How does a nanobody grip a largely helical surface where greasy side chains sit among acids and bases? It has to cover the hydrophobic groups without burying a charge that lacks a partner. The target here is the putative RNA polymerase II subunit B1 CTD phosphatase RPAP2 homolog from the melanogaster group of fruit flies, possibly just one domain of it. Every statement about binding is inferred from computed structures, and nothing is measured.

Target: MTTEKGEQLRQQLIAAVVKKRAAIARAHEIVVRLLEPGIPEPEFLSLLCEIGPPNYSDIVDEREINKLCGYPLCSTVLENVPKQKYSISASKNKVYDITERKKFCSGYCFKASEYIKSQVPTSPLWLRDRETRPSFQLLPRNT

Starting nanobody: DVQLQASGGGSVQAGGSLRLSCVASQNLLDFYYMGWYRQVPGSQRERVALIAGERTSYAGSVEGRFTISRDNAKNSIYLQMNNLKPEDSAVYYCRAWAEGSYWGQGTQVTVSS

Predicted complex (target, then binder):
Amino acid sequence: MTTEKGEQLRQQLIAAVVKKRAAIARAHEIVVRLLEPGIPEPEFLSLLCEIGPPNYSDIVDEREINKLCGYPLCSTVLENVPKQKYSISASKNKVYDITERKKFCSGYCFKASEYIKSQVPTSPLWLRDRETRPSFQLLPRNT
Amino acid sequence: DVQLQASGGGSVQAGGSLRLSCVASQNLLDFYYMGWYRQVPGSQRERVALIAGERTSYAGSVEGRFTISRDNAKNSIYLQMNNLKPEDSAVYYCRAWAEGSYWGQGTQVTVSS
Repeated sequence: MTTEKGEQLRQQLIAAVVKKRAAIARAHEIVVRLLEPGIPEPEFLSLLCEIGPPNYSDIVDEREINKLCGYPLCSTVLENVPKQKYSISASKNKVYDITERKKFCSGYCFKASEYIKSQVPTSPLWLRDRETRPSFQLLPRNT
Repeated sequence: DVQLQASGGGSVQAGGSLRLSCVASQNLLDFYYMGWYRQVPGSQRERVALIAGERTSYAGSVEGRFTISRDNAKNSIYLQMNNLKPEDSAVYYCRAWAEGSYWGQGTQVTVSS
């Protein structure tokens, strides 16, 4: 009987669970960090490889709750935030889904946020230490 | 399943202090982050404070006046509220995150001028 192999396997499983929990906990600490206004651009970019798209969505949603623009690099306070999901334009005879747009102070911040979110890795957080780190690009203000 | 019980609300005059407590039914180490929210009738609920590990975050309207803390031995988080203002009057809720999020029942805070 190879009781030592069984103990080795148990230790490997424990280490894997600890690594996973640590990566998830780190991602949530980053969510809390990015709720604050005024984060420097280099710090923001350095944190993105340690979160996933759901964490990014949490940042945007939690910023909206306190009327802060959802784009983490923006410090603008949201004014007159609508509660409804849809907006009606009588002059254009259209209905708009504003669920996501209303979380941002401007069209630029909405587009810039979606642009950087699309670059956030989708791989499991606890496997990222072995992955090539992406070069994150911010949306230019000019086109 | 997970239960959060908030307490410590009451009535105080402006400039006064209160300490809110939230007791969890399970080990606080099972949560990734926890926080306090408040709601005035007719308004959206707003986040007041969060704690994740050693990192804390506060709404600008309460920064410097409110302090969130945790006591893992008592399975509790706290909100120390100093220099209270009438605009701090609200129902206060605690919230905790794990695989899902959980809300406590509210505790009323009333600050009179």

Numbering runs sequentially along each chain, without an antibody scheme. Each step makes substitutions in the template, the best design so far. Residues belong to the binder unless identified as the target's.

## Step 1

Q: Tyr33 in CDR1 packs on target His28, while Ser57 in CDR2 grazes target Val32, Leu35 and Glu36. Would you expect p.Tyr33Phe/p.Ser57Trp to be a gain or a loss for binding?

A: A predicted loss, with no reliable pose. The missing hydroxyl or the bulky indole could be responsible.

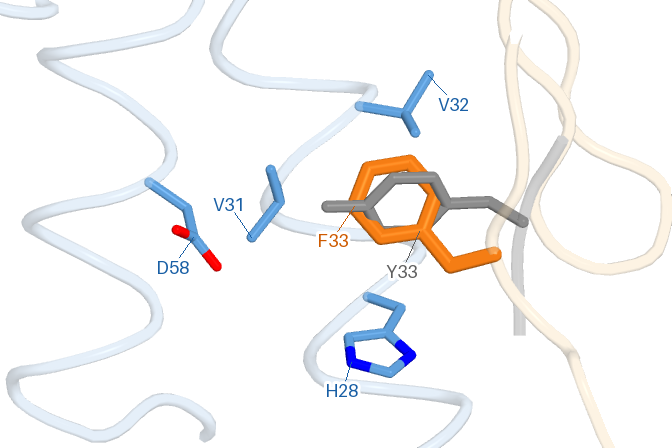
Here p.Tyr33Phe is shown with target His28, Val31, Val32 and Asp58, the old side chain gray, the new orange and the target's residues blue. Throughout, dashed lines are the polar contacts of just the one model drawn; the description keeps to bonds found in a majority of the models.

## Step 2

Q: Tyr32 in CDR1 rests on target Ile24 and His28. True or false: the p.Tyr32Ile variant is predicted to bind less tightly than the template?

A: True, and its placement becomes uncertain. Isoleucine is hydrophobic, but branching close to the backbone may make it a poor fit here.

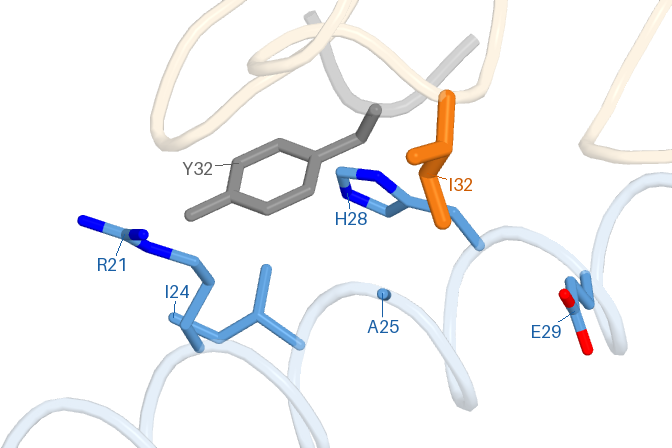
The p.Tyr32Ile site is shown with target Ile24, Ala25 and His28.

## Step 3

Q: Asp30 in CDR1 skims target Arg21, and Tyr32 lies on target Ile24 and His28. What impact does p.Asp30Arg/p.Tyr32Met have on binding strength?

A: Predicted strength is about unchanged. Arg30 finds no lasting partner and Met32 only brushes target His28, so the ring seems dispensable in this combination.

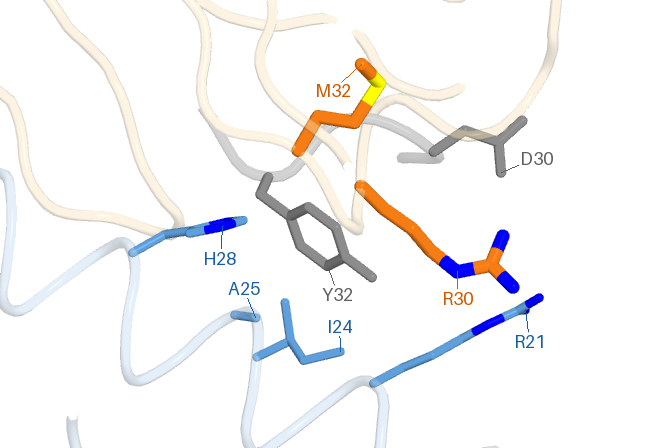
This view shows p.Asp30Arg/p.Tyr32Met with target Arg21, Ile24 and His28.

## Step 4

Q: Asp30 lightly touches target Arg21, as Ser57 does target Val32, Leu35 and Glu36. In your view, is p.Asp30Leu/p.Ser57Asp a gain or a loss?

A: Seemingly a loss, as the prediction settles on no clear complex. Asp57 may repel target Glu36, though Leu30 could also contribute.

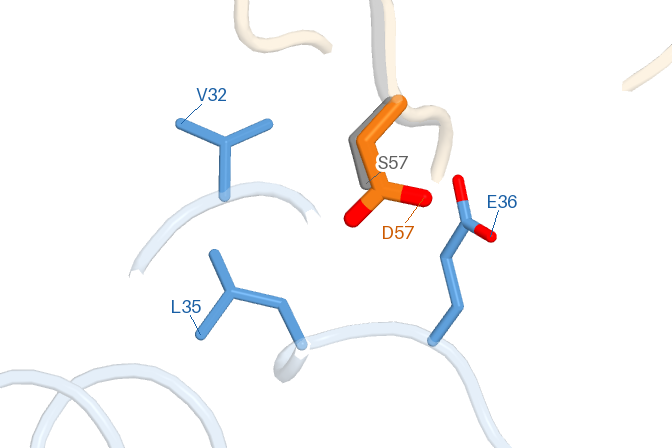
Laid onto the template's pose, p.Ser57Asp appears with target Val32, Leu35 and Glu36.

## Step 5

Q: Tyr33 contacts target His28, and Gly53 in CDR2 just reaches target Glu29. True or false: p.Tyr33Phe/p.Gly53Phe weakens modelled binding?

A: True, by a wide margin, and no dependable pose emerges. A ring may not fit where glycine sits, but Phe33, shared with step 1, remains a suspect.

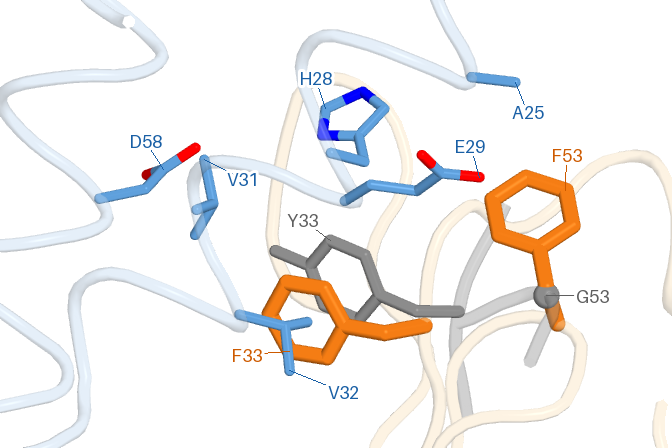
The pair p.Tyr33Phe/p.Gly53Phe is drawn with target His28, Glu29 and Val32.

## Step 6

Q: Arg55 in CDR2 packs on target Val32 and Arg33, close to the latter's positive charge. How does p.Arg55Trp affect binding strength?

A: Predicted strength stays about level, so the template stands. Trp55 keeps both contacts and adds target Glu29, while Ala52 gains target Val32. Removing the like charge brings no net benefit, perhaps because water already screens it.

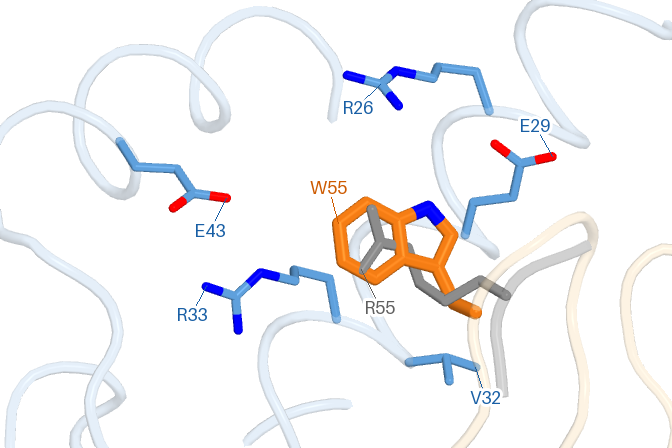
Target Glu29, Val32 and Arg33 are shown around p.Arg55Trp.

## Step 7

Q: Tyr32 covers target Ile24 and His28, whereas Glu99 in CDR3 has no stable contact. Would you call p.Tyr32Ser/p.Glu99Asp a gain or a loss?

A: A predicted gain, and this becomes the template. Ser32 hardly touches target His28, and Asp99 has no steady partner. The contacts do not explain the improvement, and neither substitution can be credited alone.

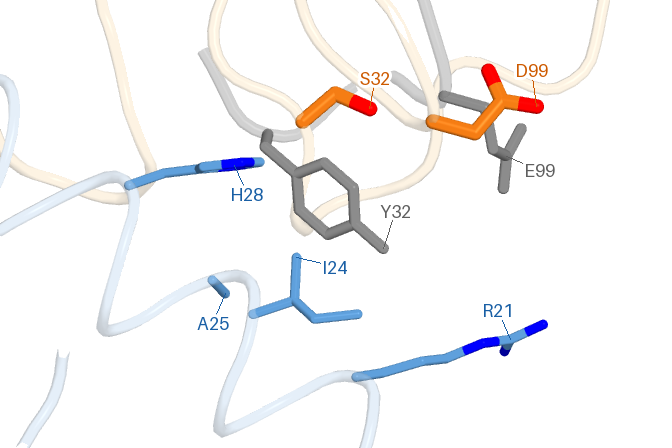
This close-up shows p.Tyr32Ser/p.Glu99Asp with target Arg21, Ile24 and His28.

## Step 8

Q: Tyr33 now packs on target His28 and Val31. True or false: the p.Tyr33His variant is expected to bind less tightly than the template?

A: True. His33 packs on target His28, and both it and Ser32 gain hydrogen bonds to that residue, but the target Val31 contact goes. New hydrogen bonds need not pay, possibly because polar groups must shed water to form them.

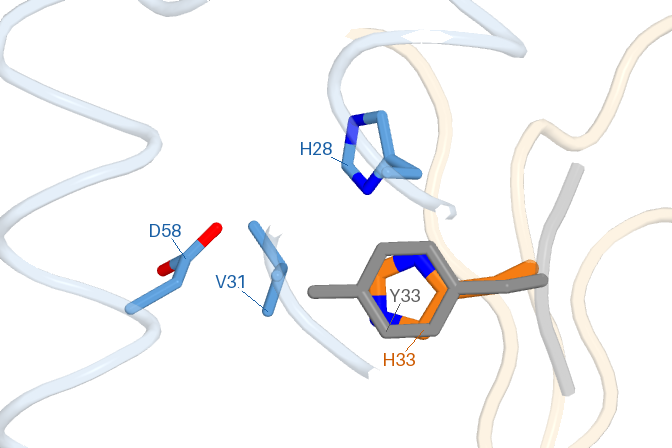
Here p.Tyr33His appears with target His28, Val31 and Asp58.

## Step 9

Q: Phe31 in CDR1 packs on target Arg21, and its backbone hydrogen-bonds to target His28. Trp97 in CDR3 lies against target Glu62. What does p.Phe31Trp/p.Trp97His do to binding strength?

A: Little, by prediction, and the template stays. Trp31 preserves the old contacts and adds target Ile24, while His97 only skims target His28, Asp58 and Glu62. Packing gained at one site may offset packing lost at the other.

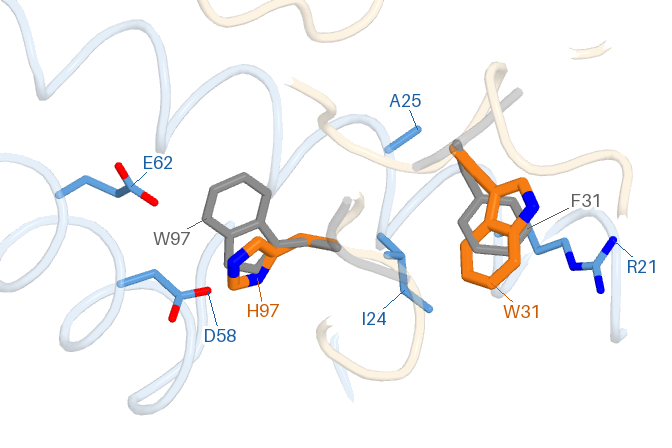
The pair p.Phe31Trp/p.Trp97His is shown with target Arg21, Ile24, Asp58 and Glu62.

## Step 10

Q: Leu50 in CDR2 sits against target Val32. Do you judge p.Leu50Arg a gain or a loss?

A: Seemingly a heavy loss, with no trustworthy pose in the prediction. Leucine on valine is a hydrophobic match, and arginine probably forces a charge onto a patch that cannot compensate for it.

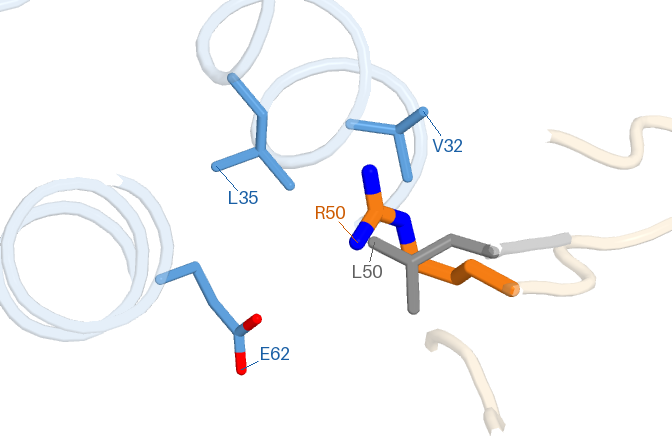
Target Val32, Leu35 and Glu62 accompany p.Leu50Arg.

## Step 11

Q: Leu50 and Arg55 both contact target Val32, and Arg55 also meets target Arg33. True or false: p.Leu50Asn/p.Arg55Pro lowers predicted affinity?

A: True, and steeply, leaving no convincing complex. Asparagine is uncharged but polar, so it plausibly covers valine poorly too. Proline may also distort CDR2.

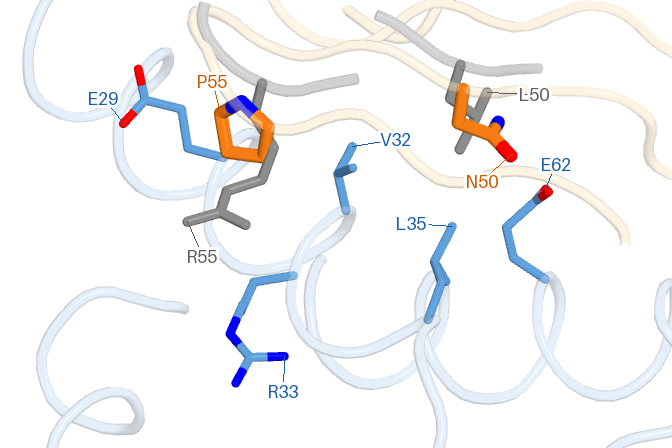
This view shows p.Leu50Asn/p.Arg55Pro with target Glu29, Val32, Arg33 and Leu35.

## Step 12

Q: Tyr33 leans on target His28 and Val31, while Thr56 in CDR2 grazes target Val32 and Glu36. What is the impact of p.Tyr33Ser/p.Thr56Tyr?

A: Predicted binding strength increases, and both substitutions enter the template. Ser33 packs on target His28 and hydrogen-bonds to it, while Tyr56 touches the same residues as threonine, just as lightly. His33 also made that bond, so serine's small size may matter, or the benefit may come from Tyr56.

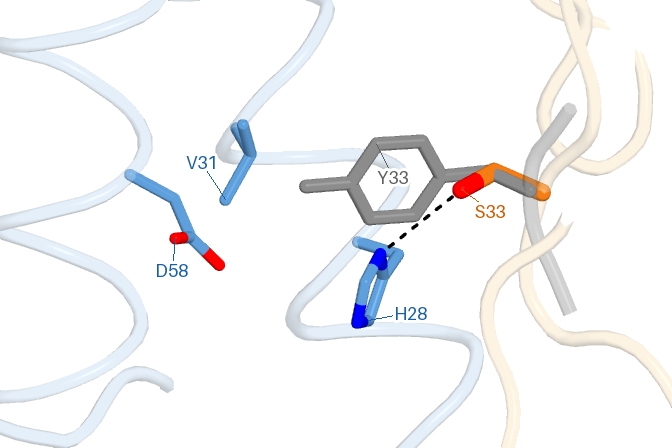
The p.Tyr33Ser site is drawn with target His28, Val31 and Asp58.

## Step 13

Q: Ala52 in CDR2 packs on target His28 and Glu29, and Arg95 in CDR3 forms a salt bridge with target Glu62. Is p.Ala52Thr/p.Arg95Thr likely to be a gain or a loss?

A: A large predicted loss, without a credible pose. Thr95 cannot supply the positive charge, and Thr52 may crowd the target helix. Either could be enough.

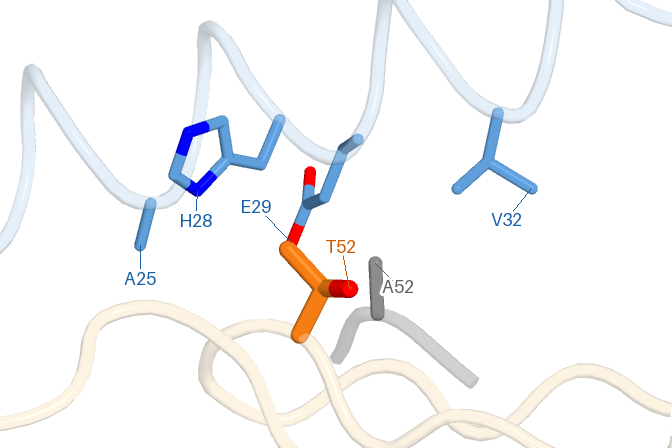
Here p.Ala52Thr is shown with target Ala25, His28, Glu29 and Val32.

## Step 14

Q: Ser32 now packs on target Ile24 and His28. True or false: the p.Ser32Tyr variant is modelled to bind less tightly than the template?

A: False; it is predicted to bind more tightly and becomes the template. The restored ring spans target Ile24, Ala25 and His28, probably covering the helix better. Target Arg21 gains a hydrogen bond from the Leu29 backbone and loses a salt bridge with Asp30. Set beside step 7, this suggests that a residue's value depends on its neighbors, or that serine was never the source of that gain.

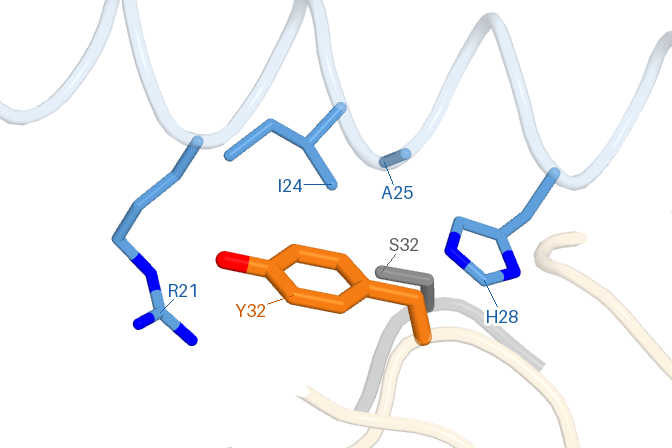
Target Arg21, Ile24, Ala25 and His28 are shown around p.Ser32Tyr.

## Step 15

Q: Tyr32 contacts target Ile24, Ala25 and His28, and Ala52 contacts target His28 and Glu29. How does binding respond to p.Tyr32Val/p.Ala52Tyr?

A: Predicted strength falls sharply, and the pose is unresolved. Valine branches near the backbone like the isoleucine of step 2, while Tyr52 may be too large. Their effects cannot be separated.

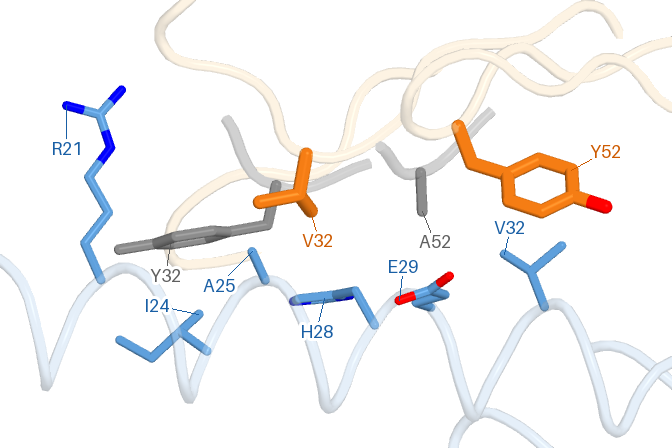
The pair p.Tyr32Val/p.Ala52Tyr appears with target Ile24, Ala25, His28 and Glu29.

## Step 16

Q: Tyr32 lies across target Ile24, Ala25 and His28, and Arg55 across target Val32 and Arg33. Would you rate p.Tyr32Phe/p.Arg55Thr a gain or a loss?

A: Seemingly neither; the prediction is a wash and the template stays. Both positions keep their packing, Phe32 adding target Arg21 and Thr55 adding target Glu29. Neither the tyrosine hydroxyl nor the arginine charge appears essential.

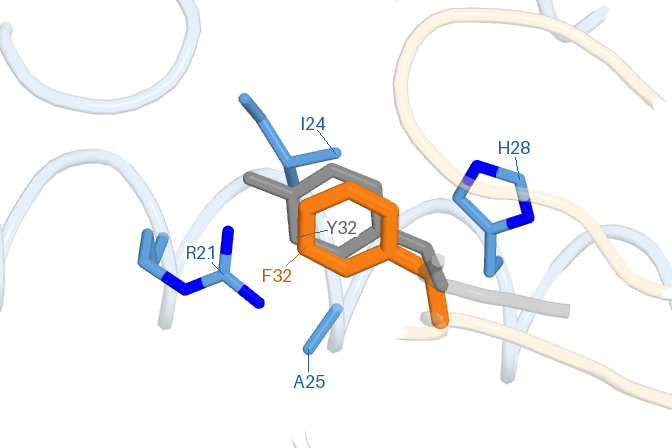
This close-up shows p.Tyr32Phe with target Arg21, Ile24, Ala25 and His28.

## Step 17

Q: Leu50 packs on target Val32, and Arg55 on target Val32 and Arg33. True or false: p.Leu50Lys/p.Arg55Lys weakens predicted binding?

A: True, severely, and no reliable placement is found. Lys55 conserves the charge at a fairly tolerant position, so the likelier cause is Lys50, another polar group facing valine.

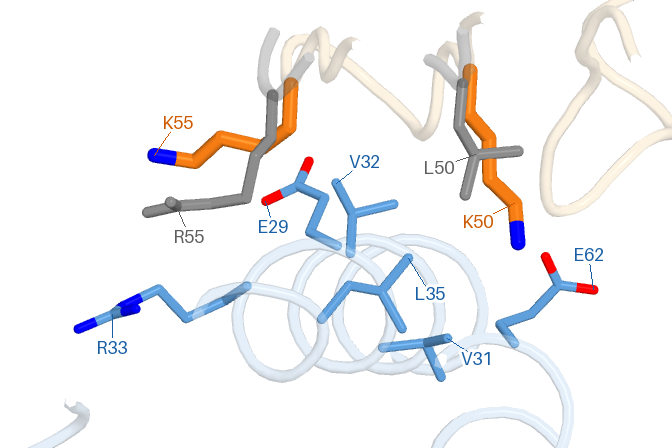
Laid onto the template's pose, p.Leu50Lys/p.Arg55Lys is shown with target Glu29, Val32, Arg33 and Leu35.

## Step 18

Q: Ala52 sits against target His28 and Glu29. What impact does p.Ala52Ile have on binding strength?

A: Predicted strength decreases greatly, with no well-defined complex. This lone substitution suggests there is room for little more than a methyl group, which also fits the threonine and tyrosine variants.

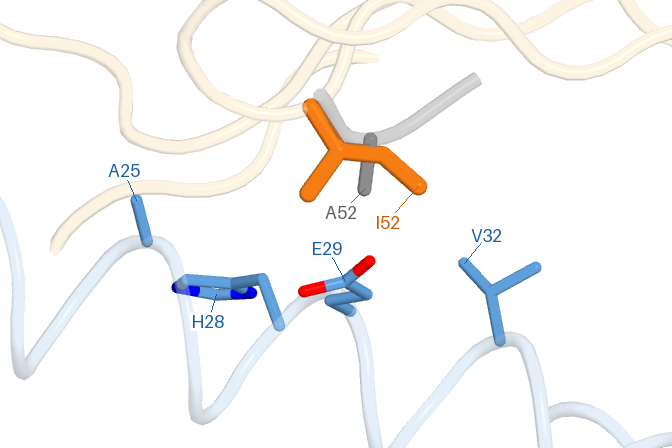
Here p.Ala52Ile is drawn with target Ala25, His28, Glu29 and Val32.

## The resulting design

The best design is the template from step 14. It carries p.Tyr33Ser/p.Thr56Tyr/p.Glu99Asp, with position 32 back to tyrosine. It has a confidently modelled interface and is predicted to bind far better than the starting nanobody.

Final sequence: DVQLQASGGGSVQAGGSLRLSCVASQNLLDFYSMGWYRQVPGSQRERVALIAGERYSYAGSVEGRFTISRDNAKNSIYLQMNNLKPEDSAVYYCRAWADGSYWGQGTQVTVSS

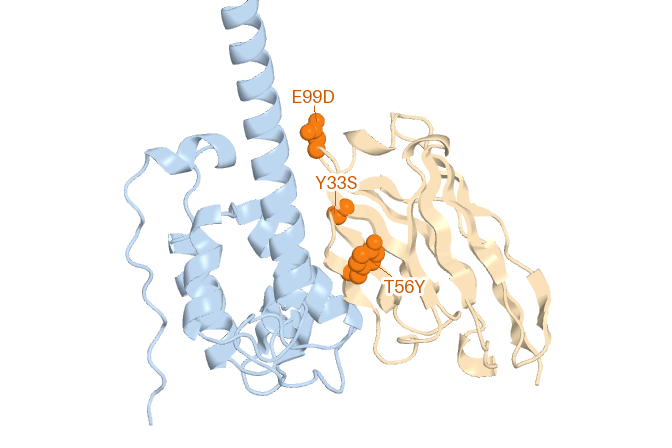
The whole final complex shows the target in pale blue and the binder in pale orange, with side chains that differ from the start as orange spheres.

## What this target wants

Along the target helix running from Ile24 to Arg33, the predictions favor close fit. They favor hydrophobic Leu50 on target Val32, tiny Ala52 against target His28 and Glu29, and an aromatic ring at position 32 over target Ile24, Ala25 and His28. Ser33 hydrogen-bonds to target His28, though its benefit is inseparable from that of Tyr56, and Trp97 packs on the same histidine.

Target Glu62 is the polar anchor in the model, forming salt bridges with Arg47 and Arg95 and a hydrogen bond with Tyr37. Framework residues Tyr37 and Arg47 also reach target Ile65 and Asn66, respectively. Keeping these side chains is prudent, although none is tested alone.

Position 55 accepts arginine, tryptophan or, alongside Phe32, threonine with little predicted difference. The predictions disfavor polar or charged side chains at 50, anything tried that is larger than alanine at 52, histidine at 33, and isoleucine or possibly valine at 32.